Designing a minibinder for a P27 family phage terminase small subunit

The target is the P27 family phage terminase small subunit from Thioalkalivibrio thiocyanodenitrificans.

Target sequence: MKNRFAPPETLAAPEADIFVRLRDDFDIQDAPGLVLLHQLCRAHQLAREAREIVAREGLVVDGKAHPLLATIRDAEKQLAATMRQMNFDVEPLQAVGRPPMVA

Starting binder sequence: MKKIKKKPTKEELKELIDNSEDDDEILLNVNGKVILYIIIDDNSDNPLYAPYSLFILSEPMESVFEEFDTKEEAYEAALEYIFGQ

A model of the two together, with the target as the first chain:
């Protein structure tokens, strides 16, 4: 049986590292907490990968906003919602209002 | 797509944001050059989300995401990002 506390094999290396750090820093051992941690890391990966594509292709495609901008926006909202469900504190990287998700 | 070469007033920016569709970009040139994509989402019908969220993209691929209890706070954050240096 695989270690149930290991990061899912489908996470990319940056998100697997986030998974391990958060799991260990907050001593997450319960199934609901691990499910939320998986969701957090998946949303983080989706936003990062989508940003990488937009960076290569540009903000505008065919005279309209890049279709992945909506994906990034939705992933950021999901990430923030999951962090609130887990009661995580997040310090802003820039001094703008409430804490932003890391870009 | 809306292109703004001069600083809008607060009210003009609010109108630009309010009248933009999800796939429109708002292009602003403040202090040289900044291309911005600005969206304020109203999520107040979904209890899992903060009532409002602000999403900004600018050159060179700098992004901002923030959450607010009121739409006025989201407007003020957008104004601060754009005009506050």
């Amino acid at each position: 049986m695989k270690n149930r506390f290991a990061p899912p094999e489908t996470l990319a290396a940056p998100e697997a590292d986030i998974f391990v750090r958060l799991r260990d820093d907050f001593d997450i051992q319960d199934a609901p907490g691990l499910v939320l941690l998986h969701q957090l890391c998946r949303a983080h990966q989706l936003a990062r990968e989508a940003r990488e594509i937009v960076a290569r292709e540009g903000l505008v495609v065919d005279g309209k906003a890049h279709p992945l901008l909506a994906t990034i926006r939705d992933a950021e909202k999901q990430l923030a919602a999951t962090m609130r469900q887990m009661n995580f504190d997040v310090e802003p990287l820039q001094a703008v209002g409430r804490p932003p998700m890391v870009a | 797509m809306k292109k703004i070469k001069k600083k809008p007033t607060k009210e003009e920016l609010k109108e630009l944001i309010d009248n933009s569709e999800d796939d429109d970009e708002i292009l602003l040139n403040v202090n040289g050059k900044v291309i911005l994509y600005i969206i304020i989402d109203d999520n107040s019908d979904n209890p899992l989300y903060a009532p409002y969220s602000l999403f900004i993209l600018s050159e060179p691929m700098e992004s901002v995401f923030e959450e607010f209890d009121t739409k006025e706070e989201a407007y003020e954050a957008a104004l601060e990002y754009i005009f506050g240096q």

All structures and binding effects described here are predicted by computation, not measured in a laboratory.

Trial 1. We begin with E25K/E67V. On the binder, Glu25 rests against target Val60, and Glu67 forms a salt bridge with target Arg84. The result is probably a worse binder than the starting design, which remains the working design. No reliable pose emerges. Valine cannot pair with arginine, so the missing salt bridge is a plausible cause, but the charge reversal at position 25 could also contribute.

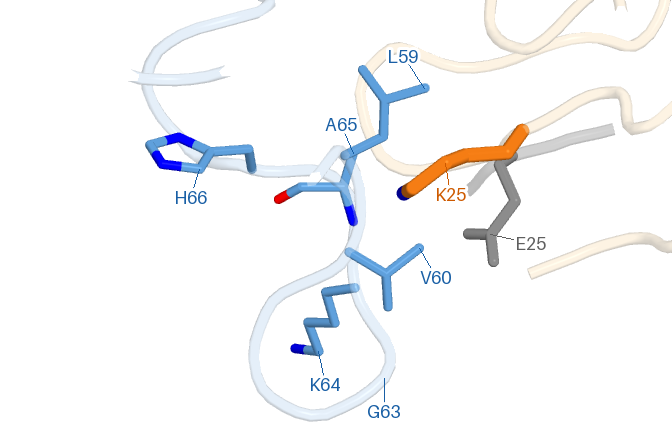
E25K beside target Val60, Lys64 and Ala65, with the old side chain in gray, the new one in orange and target residues in blue. Dashes in these pictures mark polar contacts in a single prediction; only those that persist from model to model count as bonds in the text.

Trial 2. E59D shortens a binder loop residue that only grazes target Leu59. Applied to this binder, it is predicted to give tighter binding, and it joins the working design. Asp59 makes no steady contact in this model, while binder Asp41 gains packing against target Arg73. The benefit may be indirect, and the contacts do not establish its cause.

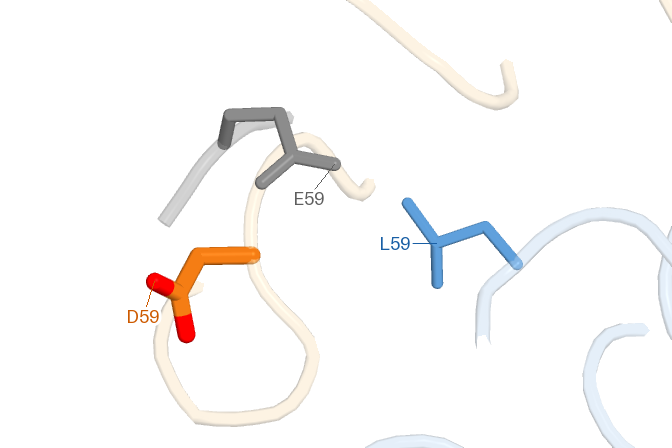
E59D near target Leu59.

Trial 3. M61L changes a methionine in the binder's fifth strand that lies against target Arg51. Following this substitution, the binder is expected to bind less tightly, so Met61 stays. Leucine still meets Arg51 and also reaches target Ala55, so lost contacts do not explain the result. Perhaps flexible, unbranched methionine fits this helix surface better than a branched side chain.

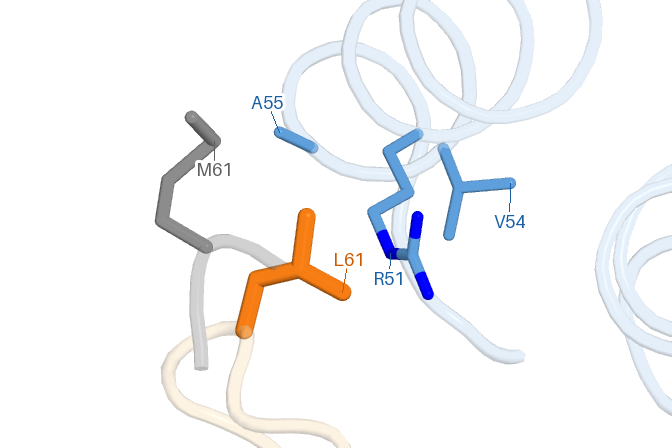
M61L with target Arg51, Val54 and Ala55, the old binder overlaid on the new pose.

Trial 4. F55Y adds a hydroxyl to a ring in the binder's fourth strand that sits against target Ile72 and Arg73. This is probably a much worse binder, and we keep Phe55. The complex can no longer be modelled with confidence. The site may have little tolerance for a polar group on the ring, which would need both room and a hydrogen-bond partner.

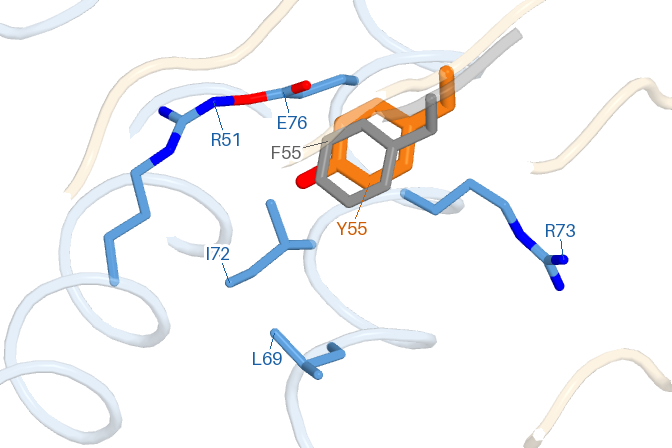
F55Y among target Leu69, Ile72, Arg73 and Glu76.

Trial 5. E67Y puts an aromatic ring in place of the binder glutamate that pairs with target Arg84. It is predicted to yield a far looser binder and is dropped. There is no dependable pose to inspect. Tyrosine can stack against arginine but offers no negative charge, and with only one residue changed, the result suggests that the salt bridge matters.

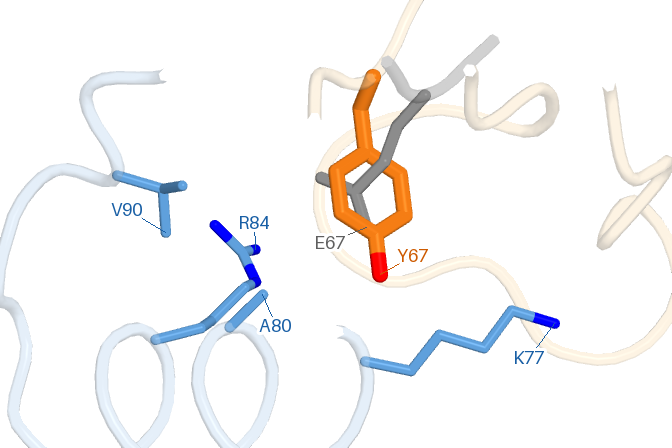
E67Y near target Lys77, Ala80 and Arg84.

Trial 6. Y37W/E67S changes binder Tyr37, which covers target Ala65 and Leu69 from the third strand, along with Glu67, the partner of target Arg84. We expect this binder to hold the target much less tightly, and neither substitution is kept. Its placement on the target is uncertain. Serine gives up the charge at position 67, although this trial alone cannot separate that loss from the added bulk of tryptophan.

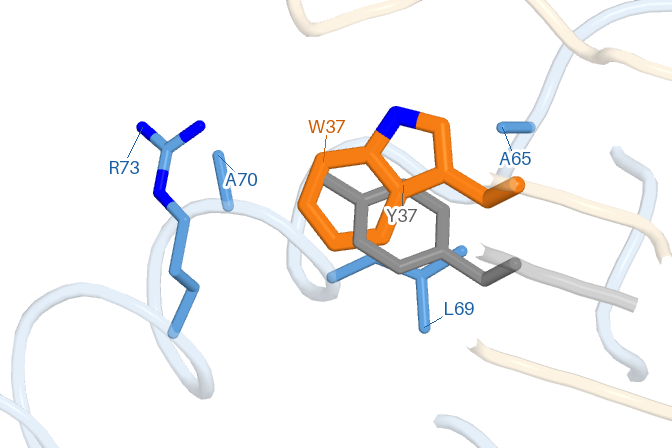
Y37W beside target Ala65, Leu69, Ala70 and Arg73, from the Y37W/E67S variant.

Trial 7. Y37W now comes alone, enlarging the binder ring that touches target Ala65 and Leu69. It is probably a worse binder, so Tyr37 remains. Tryptophan keeps Leu69 but loses Ala65, and binder Asp41 no longer packs against target Arg73. The larger ring seems to fit awkwardly. The setback is smaller than in trial 6, suggesting that E67S did additional harm there.

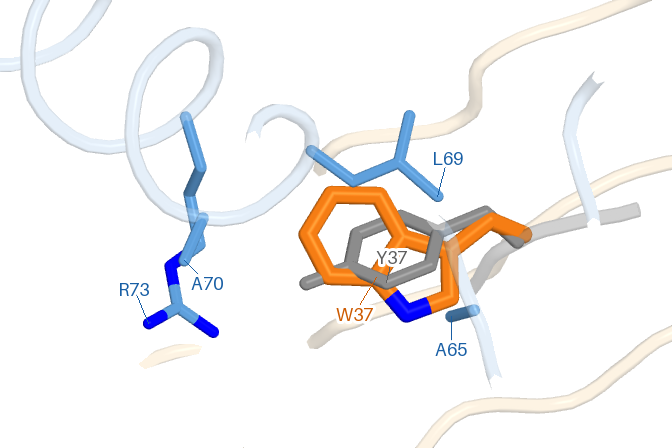
Y37W as a single substitution, with target Ala65, Leu69, Ala70 and Arg73.

Trial 8. Y37Q/L57R makes two binder positions more polar: Tyr37, over target Ala65 and Leu69, and Leu57, against target Leu59 and Leu69. The predicted binding is about the same as that of the working design, which stays as it is.

Gln37 hydrogen-bonds to target Arg73, while Arg57 retains Leu69 and forms a salt bridge with target Glu76. Binder Ser53 and Phe55 gain contact with target Lys77, and binder Leu48 with target Gln85. However, binder Asp41 loses its packing and salt bridge with Arg73, and Phe55 leaves target Ile72. The gains and losses appear to cancel.

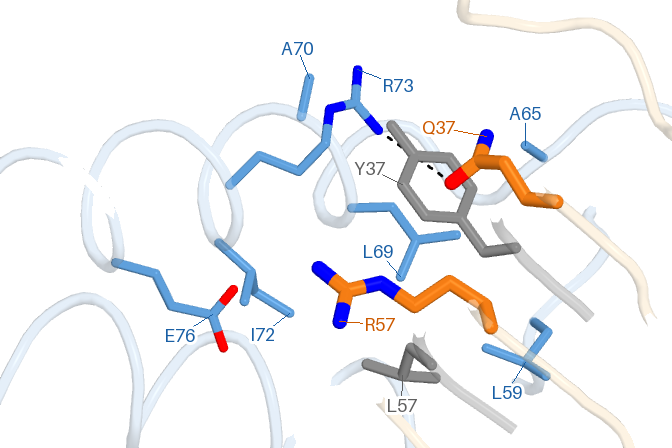
L57R and Y37Q with target Leu59, Leu69, Arg73 and Glu76.

Trial 9. P60E replaces a binder loop proline that nestles against target Val54, Ala55 and Leu59. Following this substitution, the binder is predicted to bind more tightly, and we carry it forward alongside E59D. Glu60 has no lasting target contact, but binder Phe55 now reaches target Glu76. Removing proline's backbone constraint may let the neighboring strands settle better, though the contacts alone do not account for the gain.

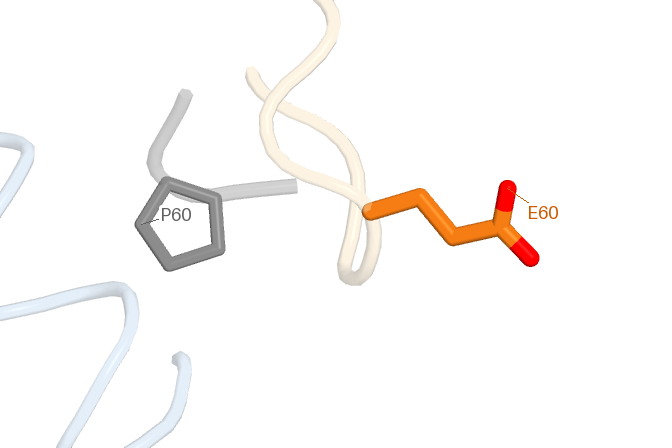
P60E with the old binder overlaid on the new pose and no target residue close enough to draw.

Trial 10. S58V/S63G changes binder Ser58, which brushes target Leu59, and Ser63, which hydrogen-bonds to target Arg51. This is probably a far worse binder, and both serines stay. Val58 still only skims Leu59, Gly63 makes no steady contact, and binder Phe55 loses target Glu76. Glycine removes the hydrogen-bonding hydroxyl and tends to destabilize strands, making it the likelier cause, but neither substitution is tested alone.

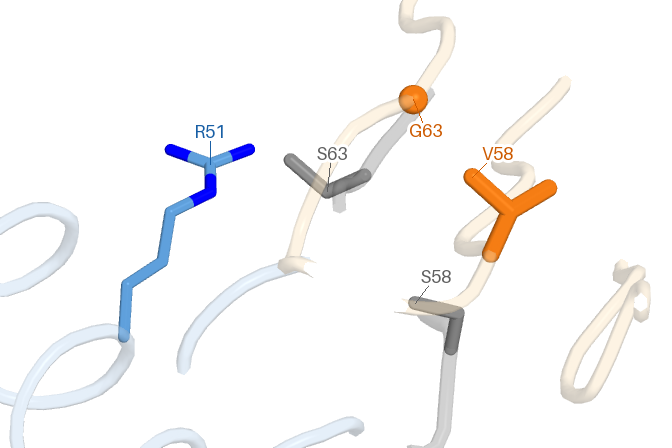
S63G and S58V, shown with target Arg51.

Trial 11. Y37Q/L57W again replaces binder Tyr37 and Leu57, which together cover target Leu59, Ala65 and Leu69. The pair is predicted to yield a looser binder and is set aside.

Gln37 hydrogen-bonds to target Arg73, and Trp57 spreads across target Arg51, Leu59, Leu69 and Ile72. Binder Asp22 and Asp23 gain salt bridges with target Arg73 and Lys64, respectively, and Asp23 adds a backbone hydrogen bond to Ala65. Yet binder Asp41 loses its bridge to Arg73, and Phe55 loses target Ile72 and Glu76. Tryptophan may be crowding Phe55 out, so a broader footprint need not mean a better fit.

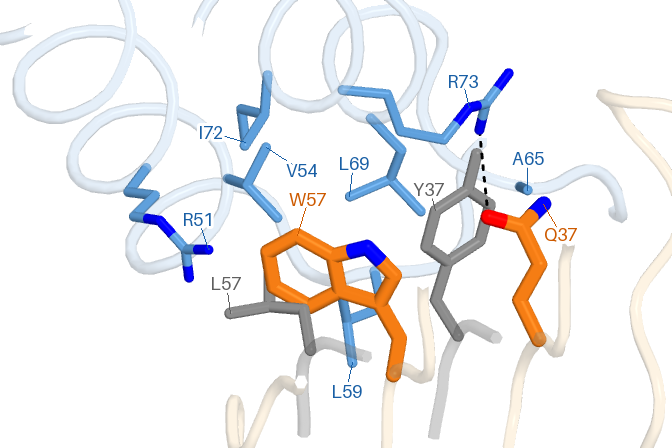
L57W and Y37Q with target Arg51, Leu59, Leu69, Ile72 and Arg73.

Trial 12. K10L/G84S alters a residue in each of the binder's two helices, neither in steady contact with the target. We expect tighter binding after this change, and both substitutions enter the working design. The new side chains also stay clear of the interface, although binder Leu27 gains contact with target Val60. A subtle adjustment of the fold is possible, but neither substitution can be given the credit.

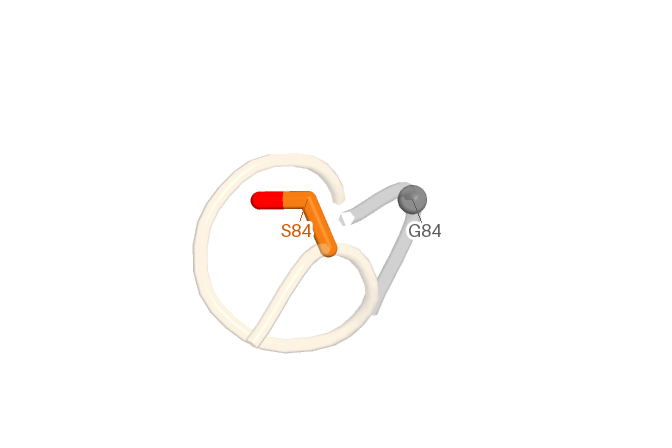
G84S, with no target residue near enough to be shown.

Trial 13. Y37F/F55H removes the hydroxyl from binder Tyr37, over target Ala65 and Leu69, and puts histidine in place of Phe55, against target Ile72 and Arg73. The result is probably a worse binder and is not kept. Phe37 preserves both contacts. His55 meets target Arg73 and Lys77 and hydrogen-bonds to Glu76, but gives up Ile72. Together with F55Y, this suggests that position 55 prefers a nonpolar ring, although Y37F may share the cost.

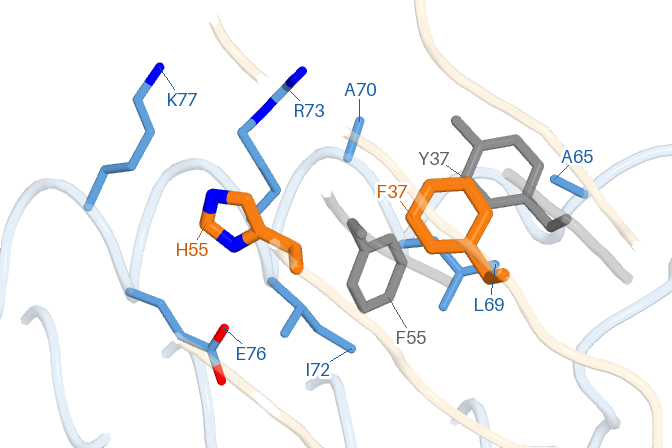
F55H and Y37F with target Ala65, Leu69, Ile72, Arg73, Glu76 and Lys77.

Trial 14. S58N/E67G replaces binder Ser58, at the fringe of target Leu59, and Glu67, paired with target Arg84. It is predicted to yield a much looser binder, so the working design stands. Asn58 remains marginal, Gly67 has no steady partner, and the pose shifts. Binder Asp41, Leu57 and Phe65 lose packing against target Lys77, Leu69 and Glu76, respectively. Every variant lacking Glu67 has fared worse, so its salt bridge may help hold the sheet in position, though S58N could contribute here.

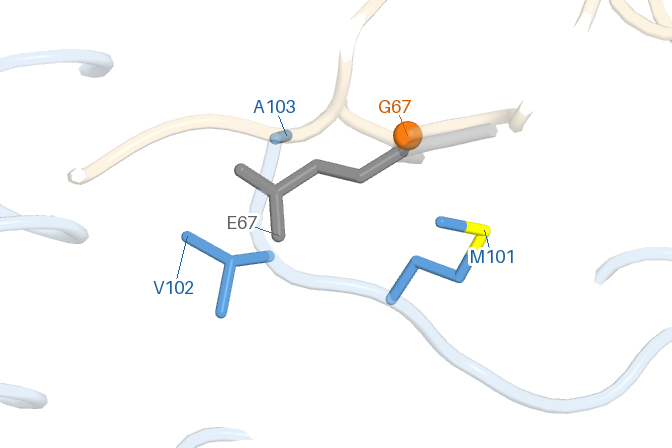
E67G with target Met101, Val102 and Ala103, the old binder overlaid on the new pose.

Trial 15. M61V/S63D changes binder Met61, which now spans target Arg51, Val54 and Ala55, and Ser63, hydrogen-bonded to Arg51. This binder is expected to bind far less tightly, and the pair is discarded. Val61 loses steady contact, and binder Asp41 stops packing against target Arg73. Asp63 forms a salt bridge with Arg51 but also sits near the negatively charged target Glu76. Valine's short reach, charge repulsion or both could be responsible.

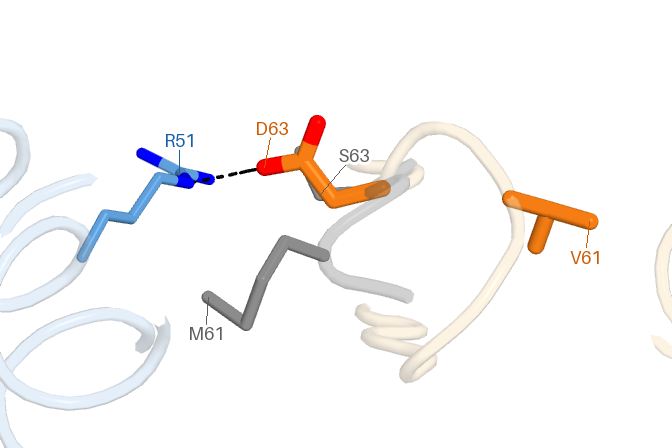
M61V and S63D with target Arg51, the old binder overlaid on the new pose.

Trial 16. L27A/L48N replaces binder Leu27, which leans on target Val60 and Ala65 from the second strand, and loop residue Leu48, whose backbone hydrogen-bonds to target Arg84. This is probably a worse binder, and both leucines stay.

Ala27 makes no steady contact, and Asn48 only brushes target Ala81, Arg84 and Gln85, without the hydrogen bond. Binder Asp22 gains a salt bridge with target Arg73, Asp23 a backbone hydrogen bond with Ala65, and Glu25 contact with Val60. These apparently fail to compensate, though we cannot say which leucine matters more.

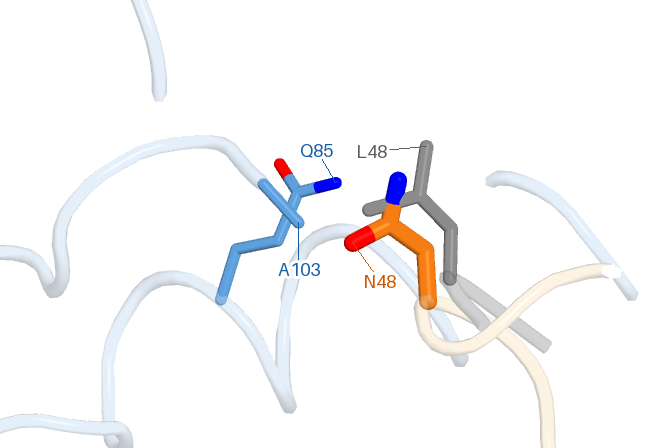
L48N near target Gln85 and Ala103.

The best design overall comes from trial 12 and carries K10L/E59D/P60E/G84S. It is predicted to bind far better than the starting design, with a confidently modelled interface.

Final binder sequence: MKKIKKKPTLEELKELIDNSEDDDEILLNVNGKVILYIIIDDNSDNPLYAPYSLFILSDEMESVFEEFDTKEEAYEAALEYIFSQ

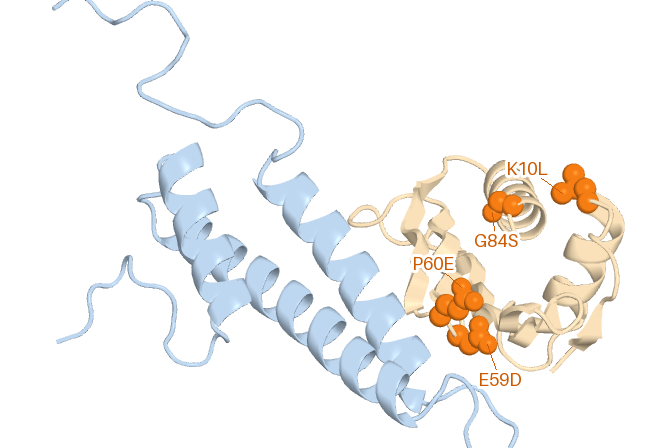
The final complex, with the target in pale blue, the binder in pale orange and side chains that differ from the start as orange spheres.

For this target, the predictions favor a sheet that combines close nonpolar packing with well-placed acidic residues. Binder Leu27, Ile35, Tyr37 and Leu57 cover the hydrophobic patch of target Leu59, Val60, Ala65 and Leu69. Position 55 appears to need phenylalanine against target Ile72 and Arg73, and position 61 a long, flexible side chain across target Arg51, Val54 and Ala55. Binder Ile39, Tyr49 and Phe65 add packing along the target helix from Arg73 to Ala81.

The target's positive charges call for acidic or hydrogen-bonding partners. The best supported is binder Glu67, opposite target Arg84, which also bonds to the backbone of binder Leu48. Binder Asp41 pairs with target Arg73 and Lys77, and Asn43 hydrogen-bonds to Lys77. Small, neutral Ser63 seems well suited to reaching target Arg51 without placing a like charge beside Glu76.

The predictions argue against removing the charge at binder position 67, making the ring at 55 polar, or putting branched side chains at 61 or tryptophan at 37. Tryptophan at 57, glycine or aspartate at 63, and replacements for Leu27 and Leu48 also look unpromising, though each was tried only in a pair. What the predictions favor is preserving the main contacts while adjusting the residues around them, particularly the binder loop at positions 59 and 60.